Mutations in a nanobody against an Enterobacterales nucleotidyl transferase domain protein

The target was a polymerase nucleotidyl transferase domain-containing protein from Enterobacterales.

Target sequence: MTLDAEGYINISPPVRLQSPFQEVVDEVTNHLTLRLGHLLHSVYLYGSVAQGKAVAGVSDLDVCILLTRRANNIETHTLSDIRKKIALNHPIVCKIDFDVGILSEALNPDNLYSWGYWLKHHCRCIYGEDLSKRFDRFKPSKAIAIAVNGDFIAVLEEYIRRLAEAGDDHQRKQLQRAASRKLIRSTNLLRSDEDTDWPDTLDEYVSRFVKKYPSQENEIRYFLRESDAPEDEAKKFTANLKTFMGWLTEASGHHR

Starting nanobody, numbered sequentially along the chain: QVQLQESGGGLEQPGGSLRLSCATSGVTLSKFNTGWYRQAPGKQRELVATFTVDGITDYADFVEGRFTISRDNAKNTVYLQMNGLRPEDTAVYYCHASRKRSPGGVTLSYWGQGTQVTVSS

This is the structural model for those sequences.
């Protein structure tokens, strides 16, 4: 994902859904509309299915759901029931993830660089009003980096906690991959106001990082490898992660 | 460091009252959805009451108007006022706070250590 000629972050054109995934996408949408009624504002795909890069039996179905107000306990159970029932009946997806938000949160000006940016650049509307059209184009900025990755300490500490409780190699690898990706993307916090680039791939993040911080090359390339093919024990990975988190906190001037 | 610490549990008679407190540190509680859960021996943890970031409260059906959740943002504390206690309310009560700051991101979830509530039968 590059910049356009005017320096704005490119909006990826929508891709056609891969034919085998259309049925599960339609079923999720139909159940959400039927069961939630007026509570449901809009529905979006994100992740590999939205990008046309999903792999049958391997990829998740990632769905963002915007509600007109916060769900109560009954409505929360309804969402969980829909997710579980449809996932059971559609083994083409590994699981279904619902990322649930509310309209007032998505439109709050304080969330422009989190919700606005994410809806604009990572989501594809499949039902209701497409809120991404309410946001102007975005230029690269530290404000977006802070809004998206300023939470890196809290998020990585949560991954460390889950990693300590992982029950098998599959879960360990999933967590190590996710934490590595979050850490690498969080190096965007090191940008200056004069920077005009906007990395998209992990390789681009690492390339930019190594140019500016060559003394840390071995450390970030370790996480690049772990983001693709995690091999280390959870304890060794956790120690390396905590060390780099400490370095990134100091280098970025970012506090918890 | 995030910490949630419950207090106020104890032994009560049926029909009695207890007030649970959850003192929090390391977070700005007004930015979190908060709640109380309970777990009786051999049972799954179940939701008792919620207090959303927007100030909306909700209660499990079994509460039947007997409990009230409240939040004091200045003291960074969540409360559960428990009236009309019954033997089936006997459980460990846990304070919970959660927040998803970024869409598509990880939900941050924090639990207290729990406080025992025992209602004699």
């Amino acid at each position: 994902m590059t910049l356009d000629a005017e320096g704005y972050i490119n909006i990826s054109p929508p891709v056609r859904l891969q034919s085998p995934f259309q049925e599960v996408v339609d079923e999720v949408t139909n159940h959400l509309t039927l069961r939630l009624g007026h509570l449901l504002h809009s529905v979006y795909l994100y992740g590999s299915v939205a990008q046309g890069k999903a792999v049958a039996g391997v990829s998740d179905l990632d769905v963002c759901i915007l509600l007109t107000r916060r769900a109560n306990n009954i409505e929360t159970h309804t969402l969980s029931d829909i997710r579980k029932k449809i996932a059971l009946n559609h083994p083409i997806v590994c699981k279904i993830d619902f990322d649930v938000g509310i309209l007032s949160e998505a439109l709050n000006p304080d969330n422009l660089y989190s919700w606005g940016y994410w809806l604009k650049h990572h989501c594809r509307c499949i039902y209701g009003e497409d809120l991404s059209k309410r946001f102007d184009r975005f230029k690269p900025s530290k404000a977006i980096a802070i809004a998206v990755n300023g939470d890196f300490i809290a998020v990585l500490e949560e991954y460390i906690r889950r990693l300590a409780e992982a029950g098998d190699d599959h879960q360990r690898k999933q967590l190590q991959r996710a934490a590595s990706r979050k850490l690498i993307r969080s190096t965007n916090l090191l940008r200056s106001d004069e920077d005009t680039d906007w990395p998209d791939t992990l390789d681009e993040y690492v390339s930019r990082f190594v140019k500016k911080y060559p003394s840390q090359e071995n450390e970030i390339r370790y996480f690049l490898r772990e983001s693709d093919a995690p091999e280390d024990e959870a304890k060794k990975f956790t120690a390396n992660l905590k060390t780099f988190m400490g370095w990134l906190t100091e280098a970025s001037g970012h506090h918890r | 460091q995030v910490q949630l610490q419950e207090s106020g549990g104890g032994l009560e008679q049926p029909g009695g009252s207890l007030r649970l407190s959850c003192a929090t540190s390391g977070v700005t509680l007004s930015k979190f959805n908060t709640g109380w859960y309970r777990q009786a021996p051999g049972k799954q943890r179940e939701l008792v009451a919620t207090f959303t970031v927007d100030g909306i409260t909700d209660y499990a059906d079994f509460v039947e108007g007997r409990f009230t959740i409240s939040r004091d943002n200045a003291k960074n504390t969540v409360y559960l006022q428990m009236n009309g206690l019954r033997p089936e309310d006997t459980a460990v009560y846990y304070c919970h706070a959660s927040r998803k700051r970024s869409p598509g991101g990880v939900t941050l979830s924090y639990w207290g250590q729990g406080t025992q509530v025992t209602v004699s039968s």

All structures and effects on binding were computed with a structure prediction model, and none was measured.

The first design changed S to L at position 102, in the binder's CDR3. Its predicted binding outperformed the starting nanobody. S102 had only grazed the target's D151, whereas L102 lay against V148 on a target helix, a hydrophobic pairing that plausibly explained the gain. Elsewhere, the binder's S109 gained a backbone hydrogen bond to the target's E158, and its P103 lost contact with the target's S114. This design became the reference.

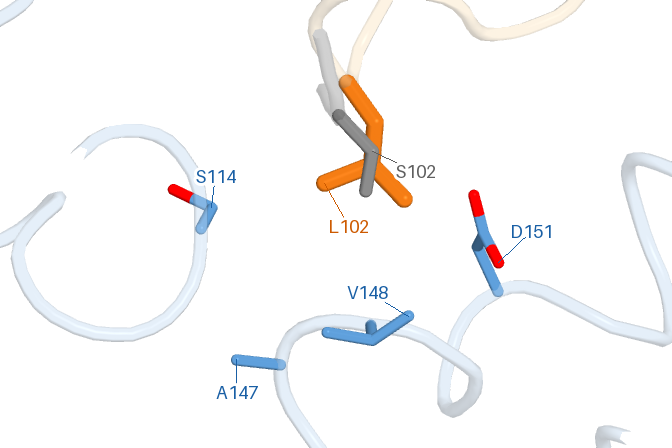
S to L at position 102 near target V148 and D151, with the old side chain gray, the new one orange and target residues blue. Only one of the repeated predictions is pictured each time, with dashes for its possible hydrogen bonds; the text follows the consensus of the predictions, so the two can differ.

With L changed to Q at position 102, binding was predicted to go down. Q102 still touched the target's V148 and added hydrogen bonds to its backbone and to D151, while the binder's P103 regained target S114. The extra polar contacts apparently did not repay the cost of taking an amide out of water and giving up leucine's hydrophobic surface. L102 stayed.

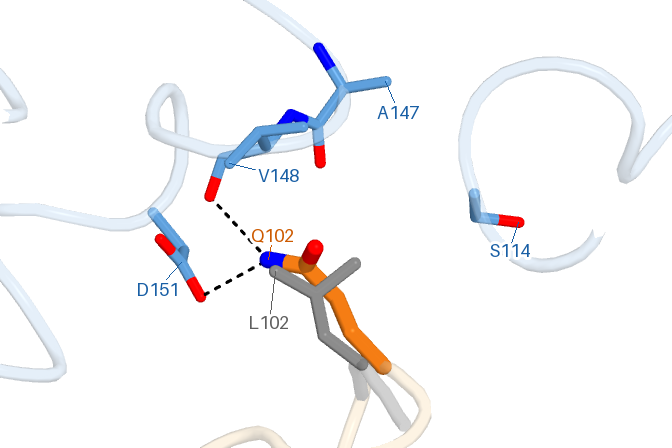
L to Q at position 102, with target S114, A147, V148 and D151.

Given two CDR3 mutations, R to I at position 101 and L to G at position 108, the model expected greatly diminished binding. In the reference, R101 formed a salt bridge with the target's D151, and L108 covered target A154 and V155. The variant could not be placed reliably. Glycine removed a hydrophobic side chain and isoleucine removed a charge, but their effects could not be separated, and neither was kept.

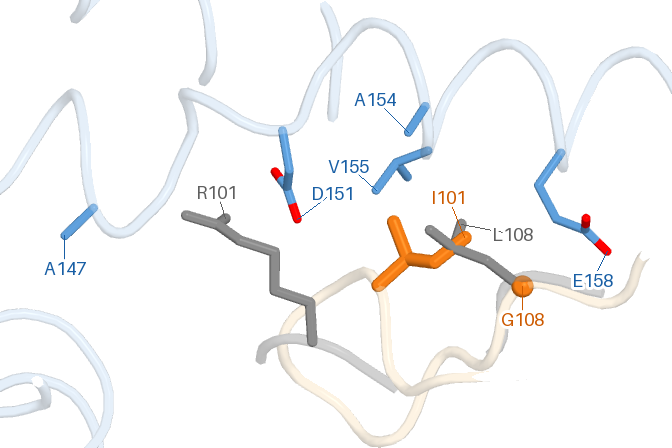
R to I at position 101 and L to G at position 108, laid onto the earlier pose beside target D151, A154 and V155.

For the binder carrying D to G at position 54, in CDR2, predicted association was favored over the reference. D54 had made a salt bridge with R70 in a target loop, which G54 hardly reached. Meanwhile the binder's I56 gained contact with target N72. An exposed salt bridge can be worth little, and glycine may have let CDR2 settle more comfortably. This design became the reference.

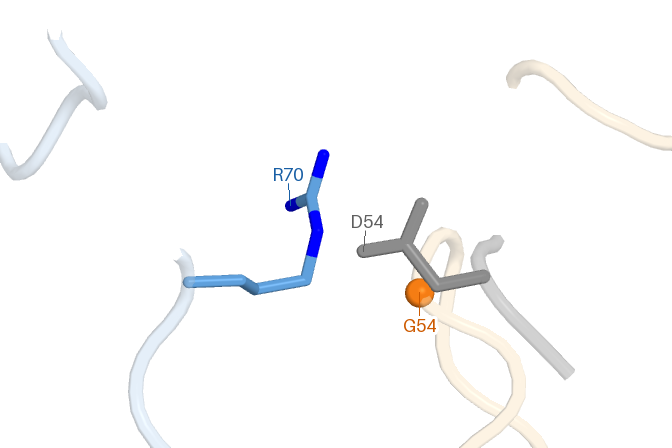
D to G at position 54, with target R70.

The design with T to S at position 107, in CDR3, underperformed the reference by a large predicted margin. T107 had made a backbone hydrogen bond to R162 on a target helix, but S107 only brushed that residue. The salt bridge from binder R101 to target D151 also disappeared. Serine has the same backbone atoms, so threonine's branched side chain may have mattered by holding the loop in shape. T107 stayed.

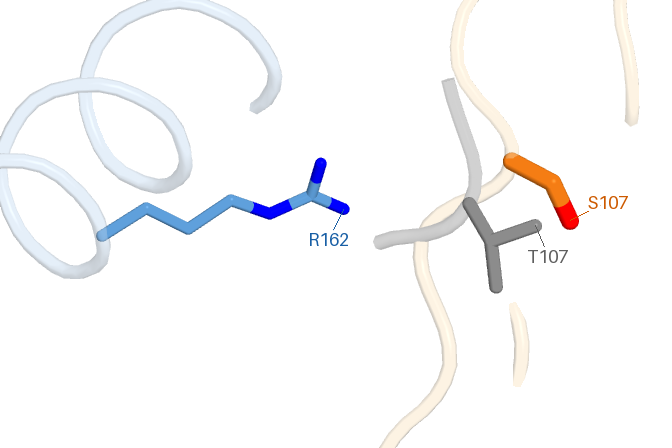
T to S at position 107, with target R162.

When G to D at position 104 and L to F at position 108 were applied together, predicted binding stayed about flat. The binder, however, took a different pose. G104 had made a backbone hydrogen bond to D99 on a target strand, while D104 formed salt bridges with target R181 and R185. L108 had rested on target A154, V155 and E158, while F108 met S114, W115 and W118. These chemically sensible pairings belonged to another arrangement and said little about either mutation in the original one. The reference was unchanged.

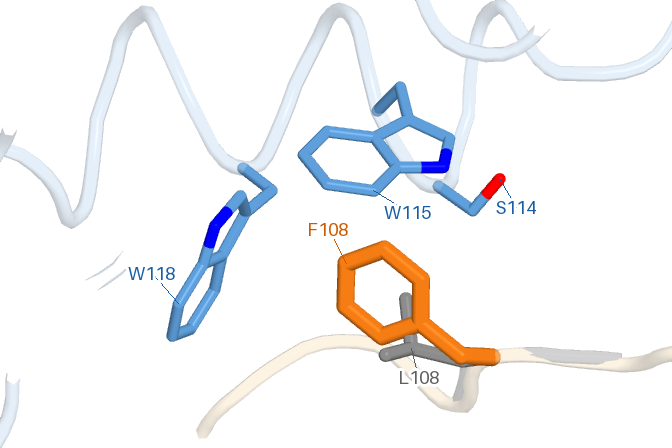
L to F at position 108, with the old binder laid onto the new pose beside target S114, W115 and W118.

Given G to P at position 104 and G to D at position 105, the model expected much weaker binding. P104 touched target Y46, D99 and W118 but lacked glycine's backbone hydrogen bond to D99, consistent with proline having no amide hydrogen. G105 had scarcely met D99, whereas D105 contacted target V155 and Y159 and hydrogen bonded to the latter.

The neighboring binder residues traded partners: L102 moved from target V148 to W115 and W118, and P103 moved from W115 to V148. The binder's S109 also lost its bond to target E158. Replacing both flexible glycines seemed to distort the loop, though neither mutation could be singled out. Both were dropped.

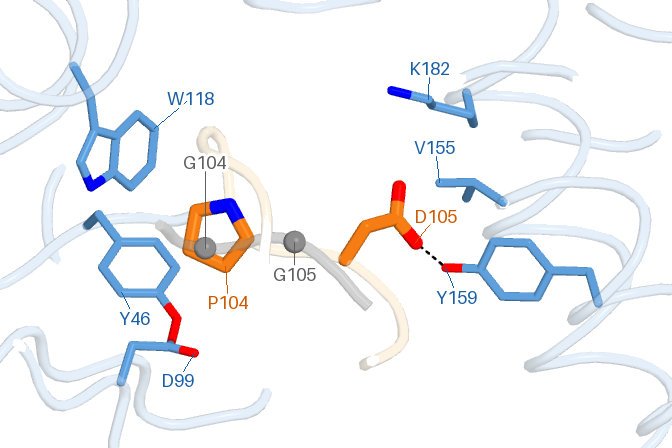
G to P at position 104 and G to D at position 105, with target Y46, D99, W118, V155 and Y159.

For the binder carrying P to W at position 103, predicted association was strongly disfavored relative to the reference. P103 had nestled against the target's helical W115 and W118, and the variant yielded no trustworthy complex. Proline offers a compact ring to aromatic faces while restraining its own backbone, and tryptophan probably could not fill either role here. P103 stayed.

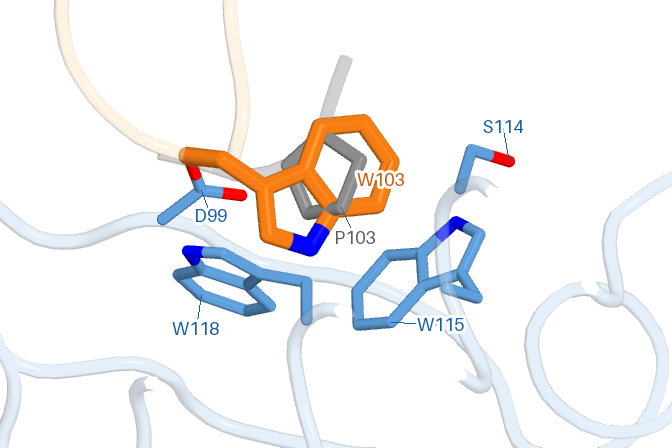
P to W at position 103, laid onto the earlier pose beside target W115 and W118.

The design combining I to N at position 56 with G to T at position 104 fell far below the reference in predicted binding. I56 had touched target N72, and G104 had bonded through its backbone to target D99. With the variant's placement uncertain, no new contacts could be read. Lost hydrophobic surface in CDR2 or crowding in CDR3 could each have contributed, and neither mutation was kept.

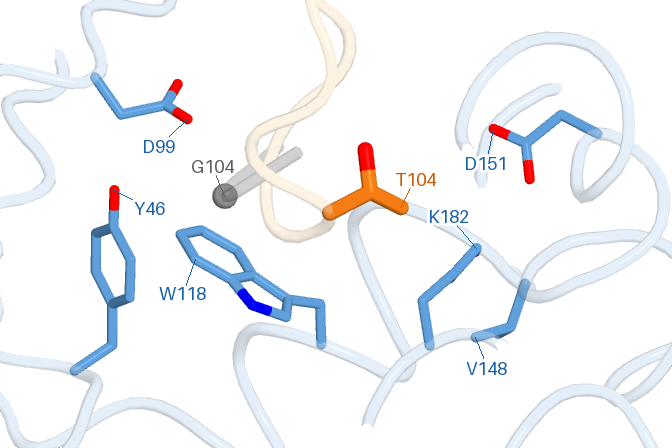
G to T at position 104, laid onto the earlier pose near target Y46, D99 and W118.

With G to R at position 104 applied alone, binding was predicted to drop sharply. Arginine might have seemed a natural partner for the target's D99, but the model found no dependable pose. Glycine's bond to D99 used the backbone, which suggested that this pose needed a close approach or a turn that side chains hindered. G104 stayed.

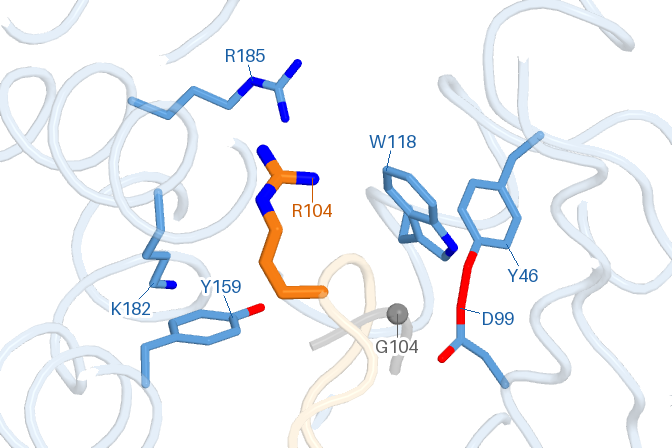
G to R at position 104, with target D99, W118, K182 and R185.

Given P to I at position 103, the model expected severely diminished binding. Proline's contacts with target W115 and W118 gave way to an unresolved placement. Isoleucine is hydrophobic and much smaller than tryptophan, so the result pointed toward a need for proline's particular shape and rigidity. The mutation was dropped.

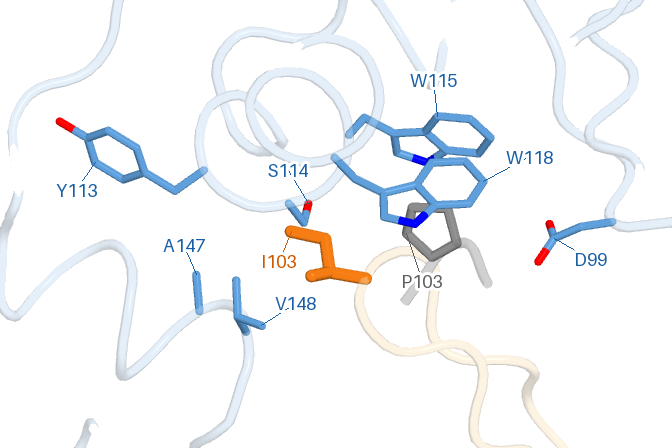
P to I at position 103, laid onto the earlier pose beside target S114, W115 and W118.

For the binder carrying I to L at position 56 and S to N at position 109, predicted association was favored over the reference. In CDR2, L56 kept isoleucine's contact with target N72 and also reached N73. In CDR3, N109 retained serine's backbone hydrogen bond to target E158, added a backbone bond to R161, and bonded to E158 through its side chain. An amide suits such a charged helical surface, but either mutation could have supplied the gain. Both entered the new reference.

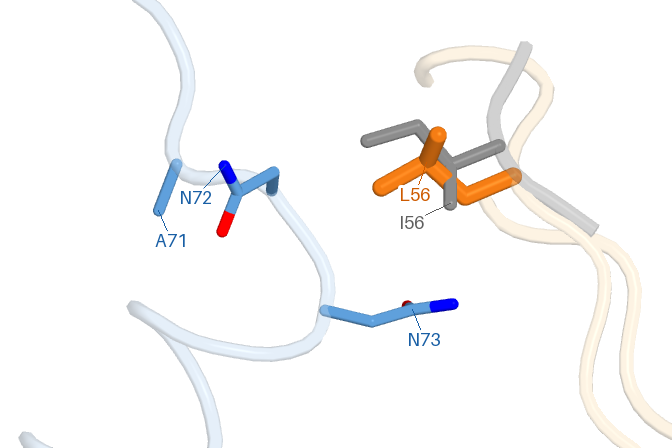
I to L at position 56, with target A71, N72 and N73.

The design with P to L at position 103 and L to S at position 108 greatly underperformed the reference in the prediction. It could not be docked with confidence. The pair removed both the proline beside target W115 and W118 and the leucine over target A154, V155 and E158. Either loss might have sufficed, and neither mutation was carried forward.

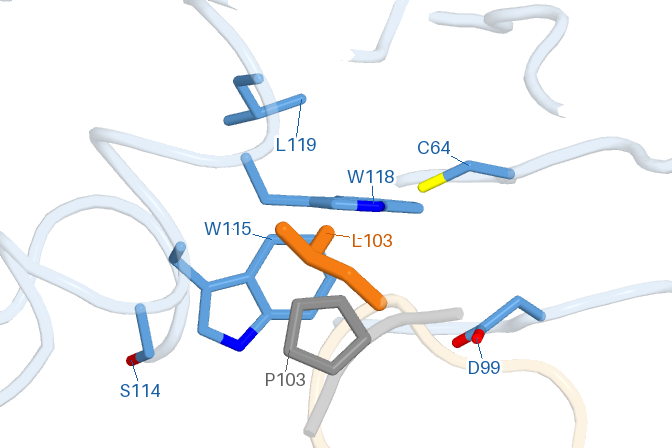
P to L at position 103, laid onto the earlier pose near target W115, W118 and L119.

When P to I at position 103 was applied again, now to the updated reference, predicted binding went down steeply. Once more, no credible pose replaced the one holding proline against target W115 and W118. The mutations at binder positions 56 and 109 had not made up for its loss, and P103 stayed.

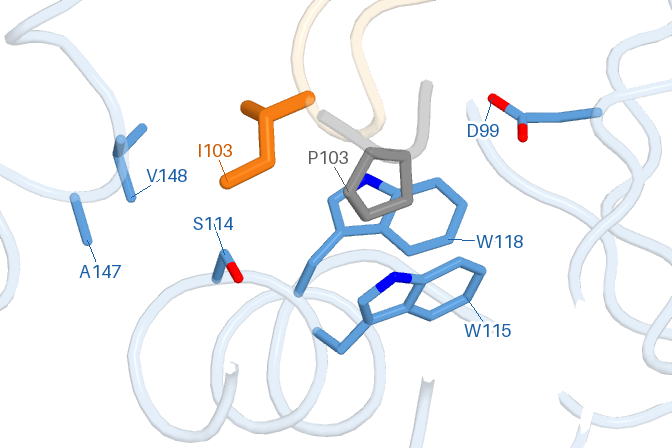
P to I at position 103, laid onto the earlier pose with target W115, W118, A147 and V148.

Given L to Y at position 108, the model expected much poorer binding. Y108 still touched target A154 and V155 but lost leucine's contact with E158. That small difference did not explain so large a fall, although a rigid ring with a polar tip may have fitted this patch badly. L108 stayed.

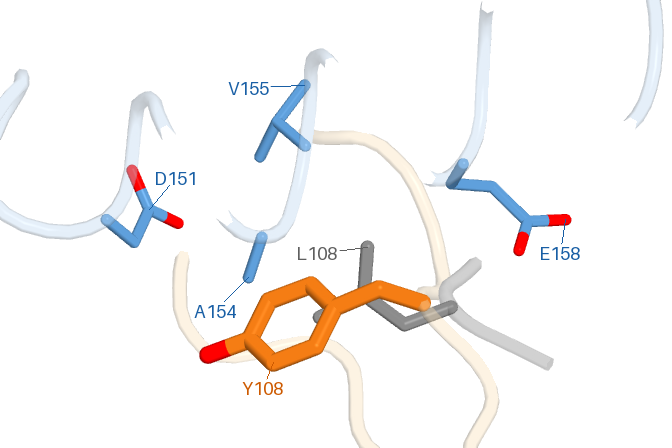
L to Y at position 108, with target A154, V155 and E158.

For the binder carrying R to L at position 101, predicted association was on par with the reference. R101 had leaned on target D151 and formed a salt bridge with it, while L101 only skimmed D151 and A154. The salt bridge therefore looked dispensable. This cast suspicion on glycine 108 in the earlier pairing with isoleucine 101, though isoleucine was never tested alone. R101 stayed.

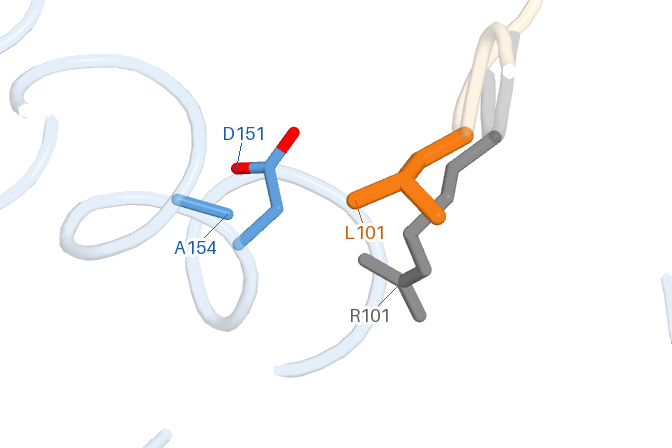
R to L at position 101, with target D151 and A154.

The best design overall carried D to G at position 54, I to L at position 56, S to L at position 102 and S to N at position 109. Its predicted binding was far better than that of the starting nanobody, and its modelled interface was confident.

Final sequence: QVQLQESGGGLEQPGGSLRLSCATSGVTLSKFNTGWYRQAPGKQRELVATFTVGGLTDYADFVEGRFTISRDNAKNTVYLQMNGLRPEDTAVYYCHASRKRLPGGVTLNYWGQGTQVTVSS

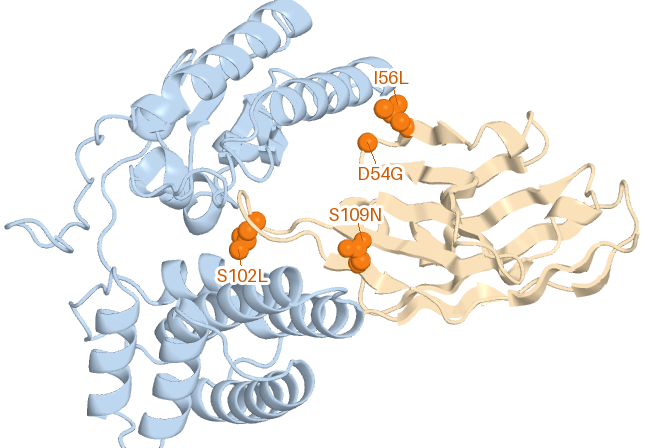
The whole final complex, with the target pale blue, the binder pale orange and side chains that differ from the start as orange spheres.

The predictions favored an interface carried mainly by CDR3. They preferred hydrophobic leucine at binder position 102 against target V148, proline at 103 against W115 and W118, glycine at 104 for the backbone approach to D99, threonine at 107 beside R162, and leucine at 108 over A154, V155 and E158. The binder's K100 paired with target D99 and its V106 touched V155 and Y159, but neither was varied. In CDR2 they favored glycine at 54, and leucine at 56 near target N72 and N73 was favored jointly with asparagine at 109 near E158 and R161.

The predictions argued against replacing binder P103, adding a side chain at 104 in this pose, trimming T107 to serine, or putting glutamine at 102 or tyrosine at 108. The salt bridges to target R70 and D151 could each be given up without a predicted loss, so loop shape and hydrophobic fit appeared to matter more than those charge pairs.